Mutational series of an antibody Fv against an AsnC/Lrp ligand binding domain

The target is a transcription regulator AsnC/Lrp ligand binding domain-containing protein from the TACK group, possibly a single domain of it.

Target sequence: MILVSACVLIRTSHGKFKEAVERIQQIKGVARVFPVLGRYDAVADVECPSISELGSTVVRISRLAGVVFTETLVEVQKQE

Starting Fv, with VH and VL each numbered sequentially: VH: EVTLKESGPALVKPTQTLTLTCTFSGFDLSTDPVAVGWIRQPPGKALEWLANIDRNDEKYYNPSLKNRLTISKDTSKNQVVLTMTNMDPVDTATYYCARVEDGSFDVWGQGTMVTVSS VL: DIQMTQSPSSLSASVGDRVTITCLASEDIYYELAWYQQKPGKAPKLLIYAADKLPSGVPSRFSGSGSGTDYTLTISSLQPEDFATYYCQQENIHNMTFGGGTKVEIK

Backbone model:
């Protein structure tokens, strides 16, 4: 079975980083979530069986308390 | 198939410590993005959440009871253990363990009735 | 500490009726709400998670809706097997709290 892999870049509101990361870690499809420095505050590695499930996972993350916005980078699968 | 089963004493005296064990199968608490939690229900009353433990050994407790609760896991035995100190007759309830997926309790054990009386 | 106020505490309805149950949170819970069905002598069963998502195997007559502090469970056409008590639960990992329950009785 080929999984759909993505990297979700997450910006959190002031003071909400730890709470958001703790909740994101518990969402189905999230393999890990870790802090970063820069434009975003955290990155979540997501693996799902389908694009549809990836979309649902991203919506779950984006709706959480303290999540300001997200950007999803989907792994480009090789042709052939 | 995912299953969970609670075990422990049916009768506990006031002031004693209650220890409950949840034995589960069909998932791996060390790697799967799930947790195991405990919920109780006094006879004829509403459900009350007690504690969760996740794959990262992060522990979450009901704030009103956290001084009395300890949760731990042994993933090699597929077990989660809840300890509750200083039991009182008001703690008489059915105690459930359940799997947590996506913030909700998607699979429940059958529950075990614990009566606290002298 | 988030309080969940569930209403009504009980209701009676006929087979085929549309039934709604309301859960009011004391603060915004950001769609982090689940609904459970519990029959006498049995453990609860998950019906809805994340405010509006149905687990596999749950009949489509059950639906969840809401936002902010106000959330609703709807049974579009009540069936005899829907006689049960229903609980809402907010999904905040630091203090998961349940509503007081709504007992649904079939006339």

All structures and effects are computed rather than measured, and each effect comes from comparing the predicted interfaces of two designs.

VH Asn56Tyr/Gly103Trp, when compared with the starting design, produces looser predicted binding. The mutations place large aromatic side chains in CDR-H2 and CDR-H3, one of them in place of a flexible glycine. Neither design docks reliably on the target, so the loss cannot be traced to a contact or to either mutation alone. The starting design remains the template, meaning the best design so far and the parent of the next variant.

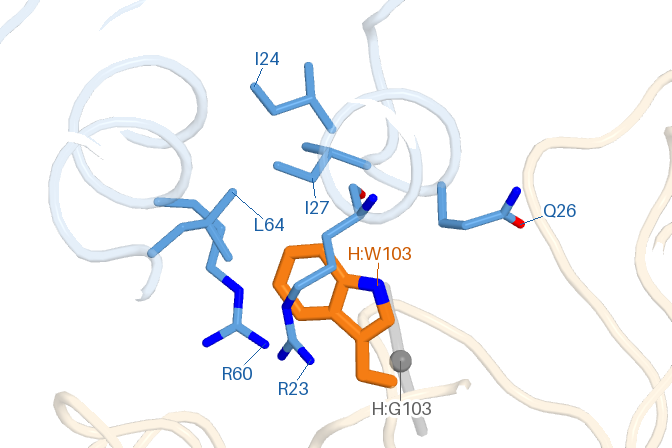
VH Gly103Trp is shown with the old residue in gray, the new side chain in orange, and target residues including Arg23, Ile27 and Arg60 in blue. Only one of the repeated predictions is pictured each time, with dashes for its possible hydrogen bonds; the discussion ignores those that don't recur across predictions.

The VL Ile93Asn variant is predicted to bind the target about as well as the template. A hydrophobic CDR-L3 side chain becomes a polar amide of similar size, and the binding mode is uncertain with either. The mutation is not kept.

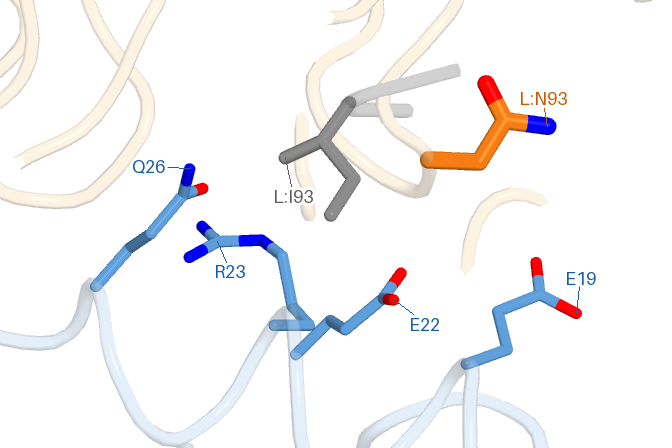
VL Ile93Asn is shown with target Glu19, Glu22, Arg23 and Gln26.

For VL Tyr31Phe, computed binding to the target is roughly steady. This CDR-L1 position loses its hydroxyl and keeps its aromatic ring. The complex is still too poorly defined to assign contacts, and the template is unchanged.

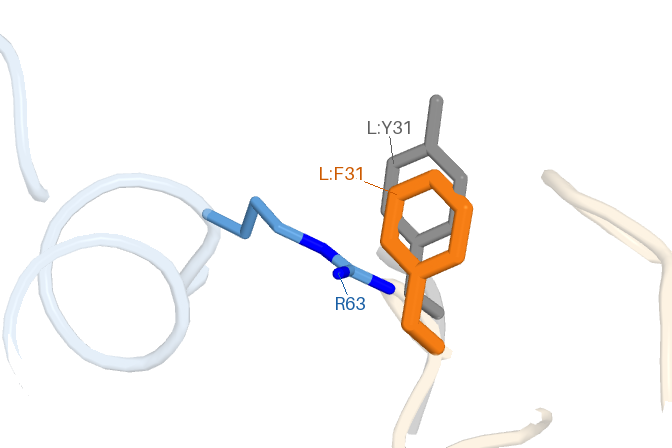
VL Tyr31Phe is shown beside target Arg63.

VH Asn56Leu impairs modelled binding to the target. It replaces a polar CDR-H2 amide with an aliphatic side chain, but neither version has a dependable placement from which to explain the loss. Asparagine is retained.

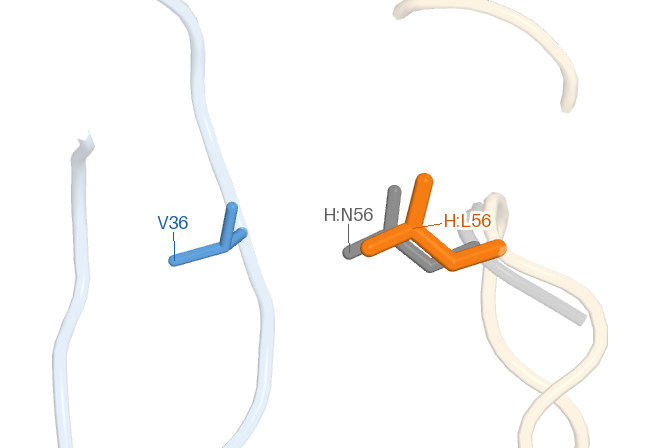
VH Asn56Leu is shown near target Val36, with the earlier binder superimposed on the variant's pose.

For this binder, VL Pro55Glu is predicted to help binding. The Fv now settles into a defined position on the target, although the new CDR-L2 glutamate makes no consistent contact with it. Direct contacts therefore do not explain the gain. Removing proline may relax the local backbone, or the added negative charge may suit a site rich in arginine and lysine. This variant becomes the template.

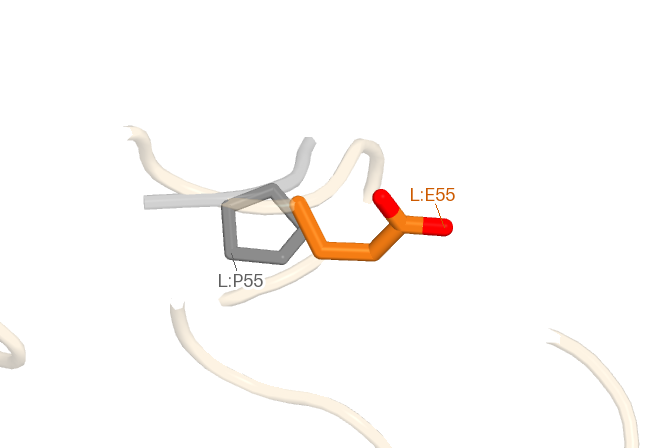
VL Pro55Glu is shown with no target residue close enough to be drawn.

With VL Glu32Arg, predicted affinity decreases sharply relative to the template. In CDR-L1, Glu32 forms a salt bridge with target Arg23 and lies against target Arg23 and Leu64. With arginine there, the Fv no longer docks reliably. The likely cause is charge reversal, which turns attraction to target Arg23 into repulsion. Glutamate is retained.

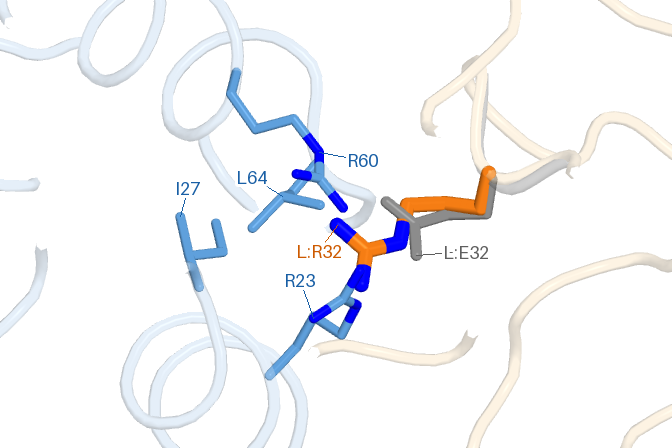
VL Glu32Arg is overlaid on the template's pose with target Arg23, Ile27, Arg60 and Leu64.

VH Asp102Tyr, when compared with the template, produces much looser predicted binding. This CDR-H3 aspartate forms salt bridges with target Arg23 and Arg60, and its backbone hydrogen bonds to the same arginines. It also rests against target Ile27 and hydrogen bonds to the backbone of target Lys28. The tyrosine variant has no well-defined binding mode, plausibly because a bulky neutral ring cannot replace a compact carboxylate between positive charges. It is discarded.

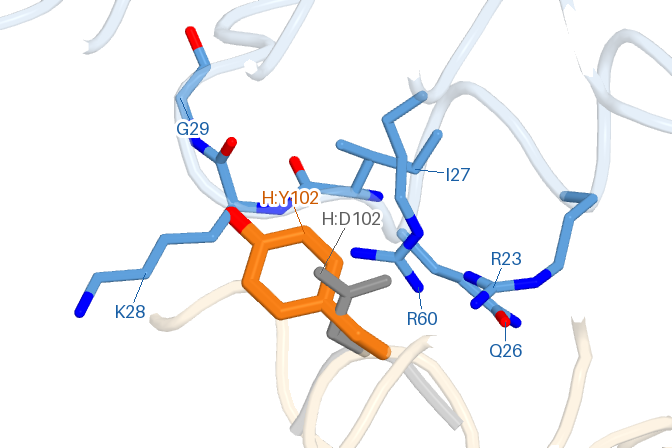
VH Asp102Tyr is overlaid on the template's pose among target residues including Arg23, Ile27, Lys28 and Arg60.

The VH Glu101Tyr variant is expected to bind the target far better. Glutamate at this CDR-H3 position only grazes target Lys28, whereas tyrosine packs against it. Other residues close around the same lysine: VH Asp102 and VL Tyr49 gain packing contacts, and the previously introduced VL Glu55 gains a salt bridge. Lysine has a long hydrocarbon stem as well as a charged tip, and the gain probably reflects aromatic rings covering the stem while an acid meets the tip. This variant becomes the template.

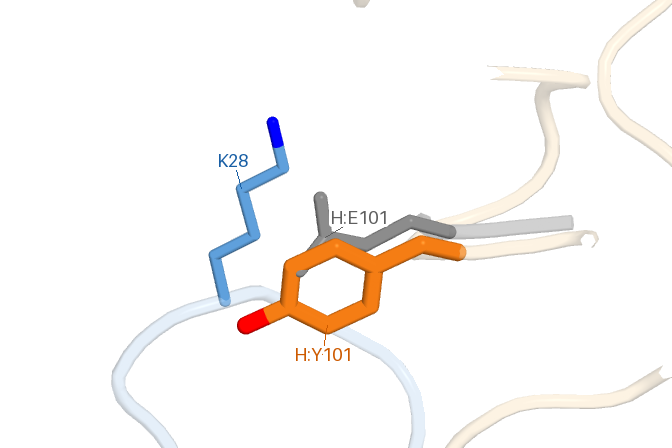
VH Glu101Tyr is shown beside target Lys28.

For VH Tyr101Asp/VL Ile93Pro, computed binding to the target is much lower. VH Asp101 hardly reaches target Lys28, and VL Tyr49 also loses its packing on that residue. Elsewhere, VL Pro93 sits against target Gln26, which isoleucine only brushed, and VH Tyr60 gains a hydrogen bond to target Glu22. These additions appear not to offset the loss of aromatic cover on the lysine, although a penalty from proline in CDR-L3 cannot be excluded. Neither mutation is kept.

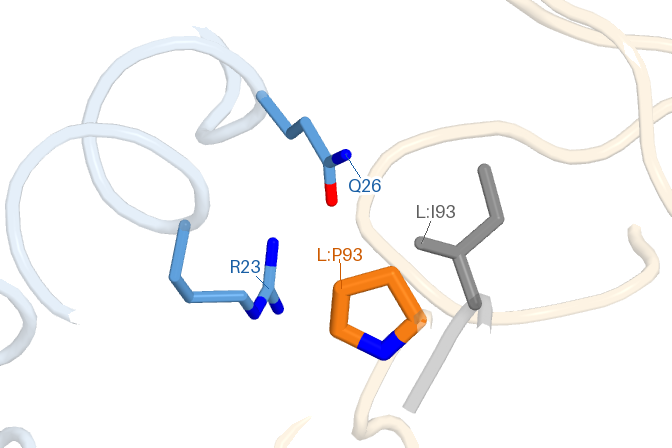
VL Ile93Pro is shown with target Arg23 and Gln26.

VH Asp102Lys severely impairs modelled binding to the target. The template's aspartate pairs with target Arg23 and Arg60 and fits against target Ile27 and Lys28, while the lysine variant cannot be placed with confidence. A longer, positively charged side chain is presumably repelled by the arginines, and it cannot accept a hydrogen bond from the target backbone as a carboxylate can. The template stands.

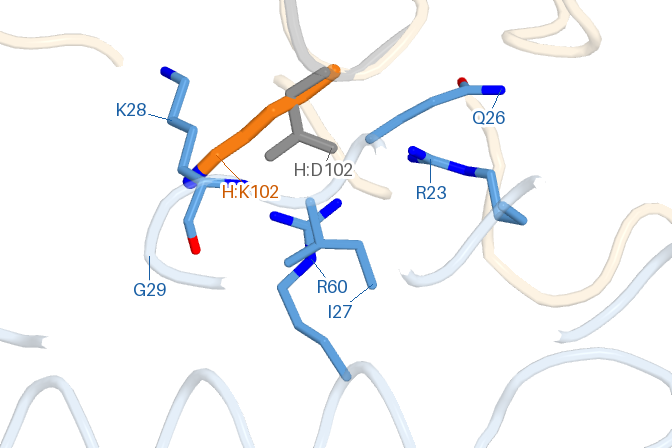
VH Asp102Lys is superimposed on the template's pose near target Arg23, Ile27, Lys28 and Arg60.

For this binder, VL Tyr31Lys/Tyr49Val is predicted to hinder binding greatly. In the template, VL Tyr31 lies against target Arg63, and the framework residue VL Tyr49 lies against target Lys28. The variant lacks a reliable docking position. One mutation brings a positive charge close to an arginine and the other shortens a packing side chain, so either or both could be responsible. Both tyrosines are retained.

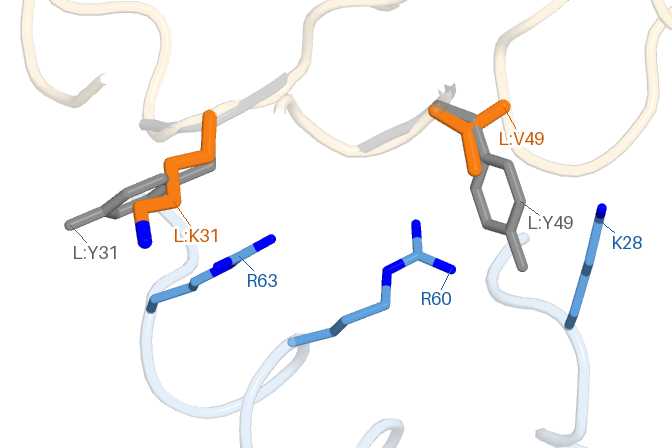
VL Tyr31Lys/Tyr49Val is overlaid on the template's pose with target Lys28, Arg60 and Arg63.

With VH Asp102Tyr/VL Glu91Gln, predicted affinity falls far below that of the template. The pair removes the aspartate that bridges target Arg23 and Arg60 and neutralizes a CDR-L3 glutamate in marginal contact with target Arg23. No dependable binding mode remains. VH Asp102Tyr alone caused a large loss in an earlier template and may be sufficient here, leaving the effect of VL Glu91Gln unresolved. The variant is discarded.

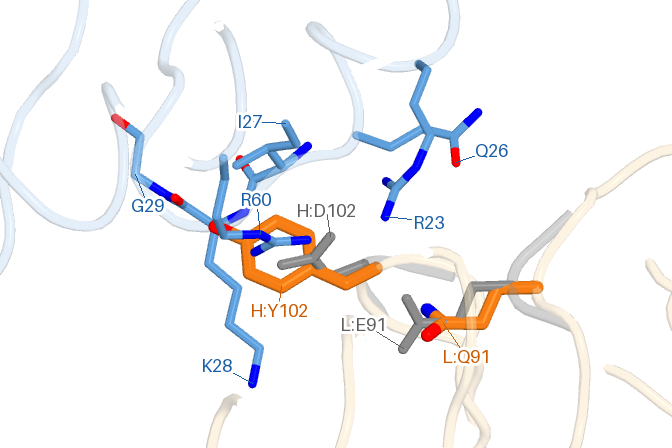
VH Asp102Tyr/VL Glu91Gln is overlaid on the template's pose near target Arg23, Gln26, Lys28 and Arg60.

VL Lys53Gln/His94Lys, when compared with the template, produces tighter predicted binding. In CDR-L2, Gln53 keeps the packing on target Arg60 but gives up the lysine's hydrogen bond to target Ser56. In CDR-L3, Lys94 forms a salt bridge with target Glu22, which histidine scarcely contacted. VL Glu32 meanwhile loses its packing on target Leu64. The new ion pair and the removal of a positive charge beside target Arg60 are both plausible sources of the gain, and their contributions are not separated. Both mutations enter the template.

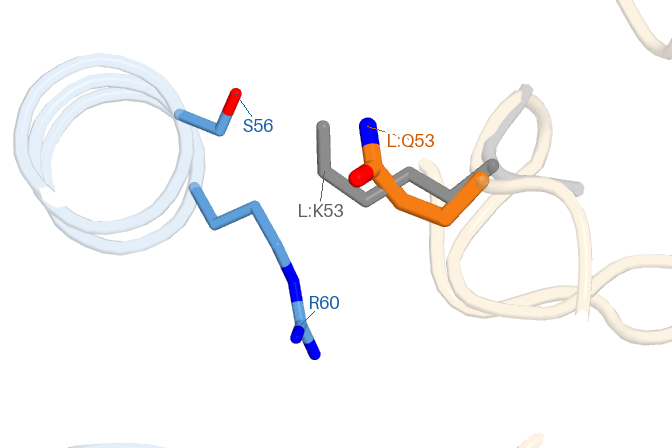
VL Lys53Gln is shown with target Ser56 and Arg60.

The VL Tyr30Val variant is predicted to bind the target less well. Tyrosine and valine at this CDR-L1 position both rest on target Leu64 and Ala65, so a change of partners does not explain the result. The smaller valine may cover this hydrophobic patch less completely. Tyrosine is retained.

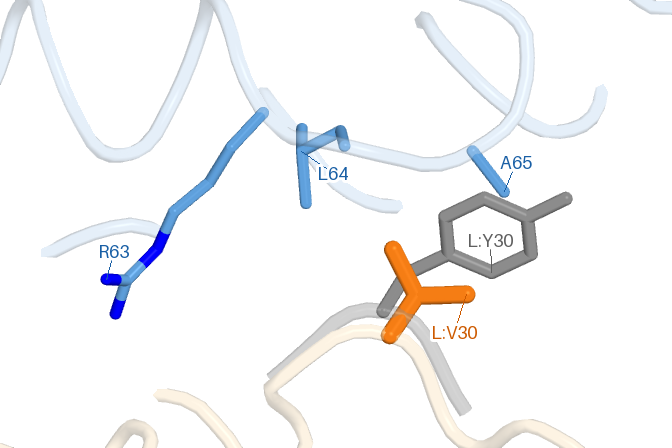
VL Tyr30Val is shown with target Arg63, Leu64 and Ala65.

For VL Tyr49Gln, computed binding to the target is lower. In the current template the tyrosine packs against target Lys28 and Arg60, whereas glutamine makes only glancing contact with the arginine. The surrounding interface also shifts. VL Glu32 gains a salt bridge with target Arg60 and packing on target Leu64, VL Gln53 hydrogen bonds to the backbone of target Ser56, and VL Ile93 loses its packing on target Gln26. The net loss suggests that a broad ring against the basic side chains is worth more than these replacements. The mutation is not kept.

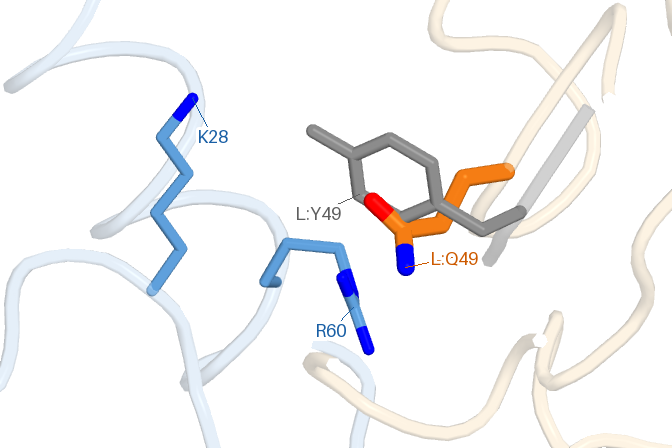
VL Tyr49Gln is shown with target Lys28 and Arg60.

VL Glu91Asp impairs modelled binding to the target. In this template the glutamate forms a salt bridge with target Arg23, while aspartate holds no lasting contact with the target. The charge is the same but the side chain is one methylene shorter, which points to reach as the limitation. Glutamate is retained.

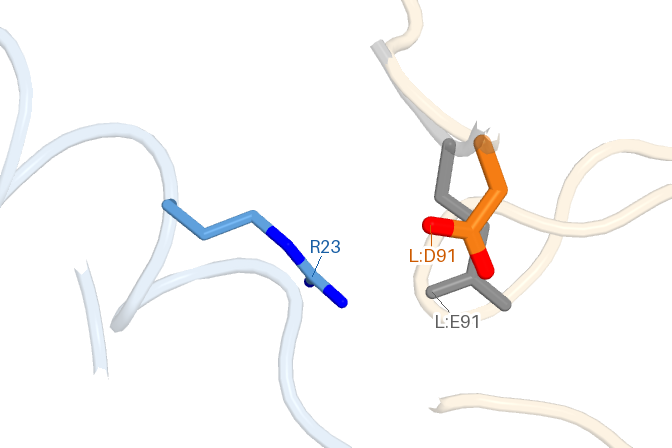
VL Glu91Asp is shown beside target Arg23.

For this binder, VH Asp102Leu is predicted to hinder binding severely. Leucine branches like aspartate but cannot reproduce its salt bridges with target Arg23 and Arg60 or its hydrogen bond to the backbone of target Lys28, and the docking position becomes uncertain. Aromatic, basic and aliphatic replacements all give large losses here, consistent with a need for the carboxylate itself. The template is unchanged.

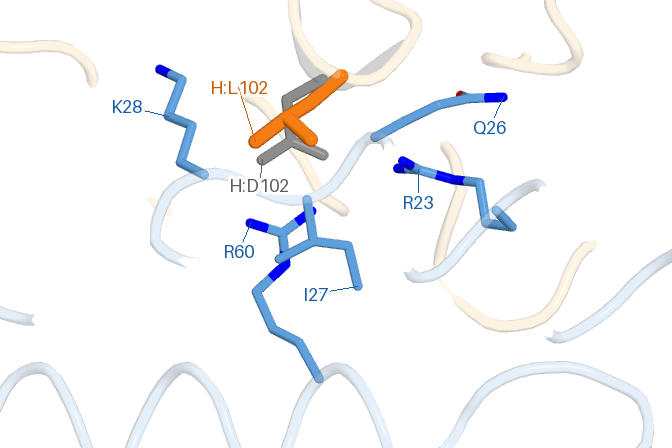
VH Asp102Leu is overlaid on the template's pose with target Arg23, Gln26, Ile27, Lys28 and Arg60.

With VL Tyr30Asp, predicted affinity decreases greatly relative to the template. Packing on target Leu64 and Ala65 gives way to a salt bridge with target Arg23 and a hydrogen bond to the backbone of target Ala65. At the same time, the backbone of VH Asp102 loses its hydrogen bond to target Arg23. As with valine, reduced cover of the hydrophobic patch probably contributes, and the extra acid may also draw the arginine away from its position against CDR-H3. The variant is discarded.

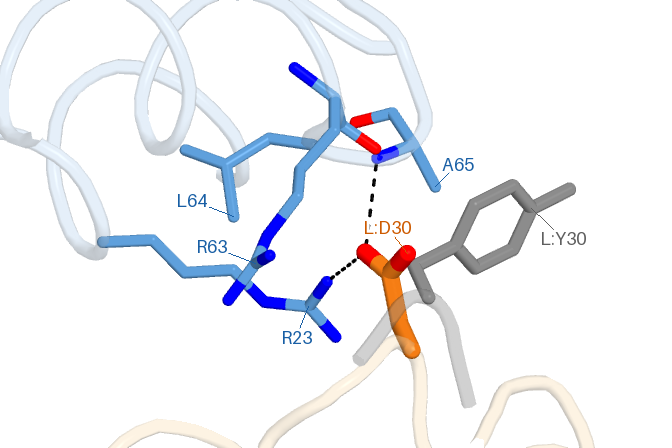
VL Tyr30Asp is shown with target Arg23, Arg63, Leu64 and Ala65.

The best design of the series carries VH Glu101Tyr and VL Lys53Gln/Pro55Glu/His94Lys. It is predicted to bind far better than the starting design, and its interface is modelled with confidence.

Final Fv: VH: EVTLKESGPALVKPTQTLTLTCTFSGFDLSTDPVAVGWIRQPPGKALEWLANIDRNDEKYYNPSLKNRLTISKDTSKNQVVLTMTNMDPVDTATYYCARVYDGSFDVWGQGTMVTVSS VL: DIQMTQSPSSLSASVGDRVTITCLASEDIYYELAWYQQKPGKAPKLLIYAADQLESGVPSRFSGSGSGTDYTLTISSLQPEDFATYYCQQENIKNMTFGGGTKVEIK

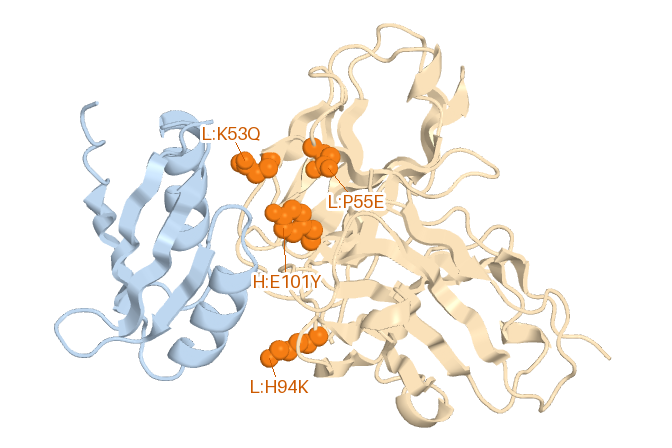
The final complex is shown with the target in pale blue, the binder in pale orange, and the side chains that differ from the start as orange spheres.

On this largely basic site, the predictions favor well-placed acids supported by aromatic packing. The central acid is VH Asp102, which pairs with target Arg23 and Arg60 and tolerates none of the replacements tried. VL Glu32 and VL Glu91 also engage target Arg23, the latter apparently needing the full length of glutamate. VL Glu55 pairs with target Lys28, and VL Asp52, which was not varied, pairs with target Arg63. Tyrosine is favored at VH 101 and VL 49 around target Lys28 and at VL 30 over target Leu64 and Ala65, while VL Tyr31 lies against target Arg63. A neutral VL Gln53 beside target Arg60 and a basic VL Lys94 opposite target Glu22 are favored as a pair.

The predictions argue against placing positive charges near the target's arginines, shortening the acid at VL 91, or replacing the packing tyrosines with smaller side chains. They also argue against adding acids indiscriminately: at VH 101 and VL 30, an aromatic ring is predicted to bind far better than a carboxylate, even with a basic target residue close by.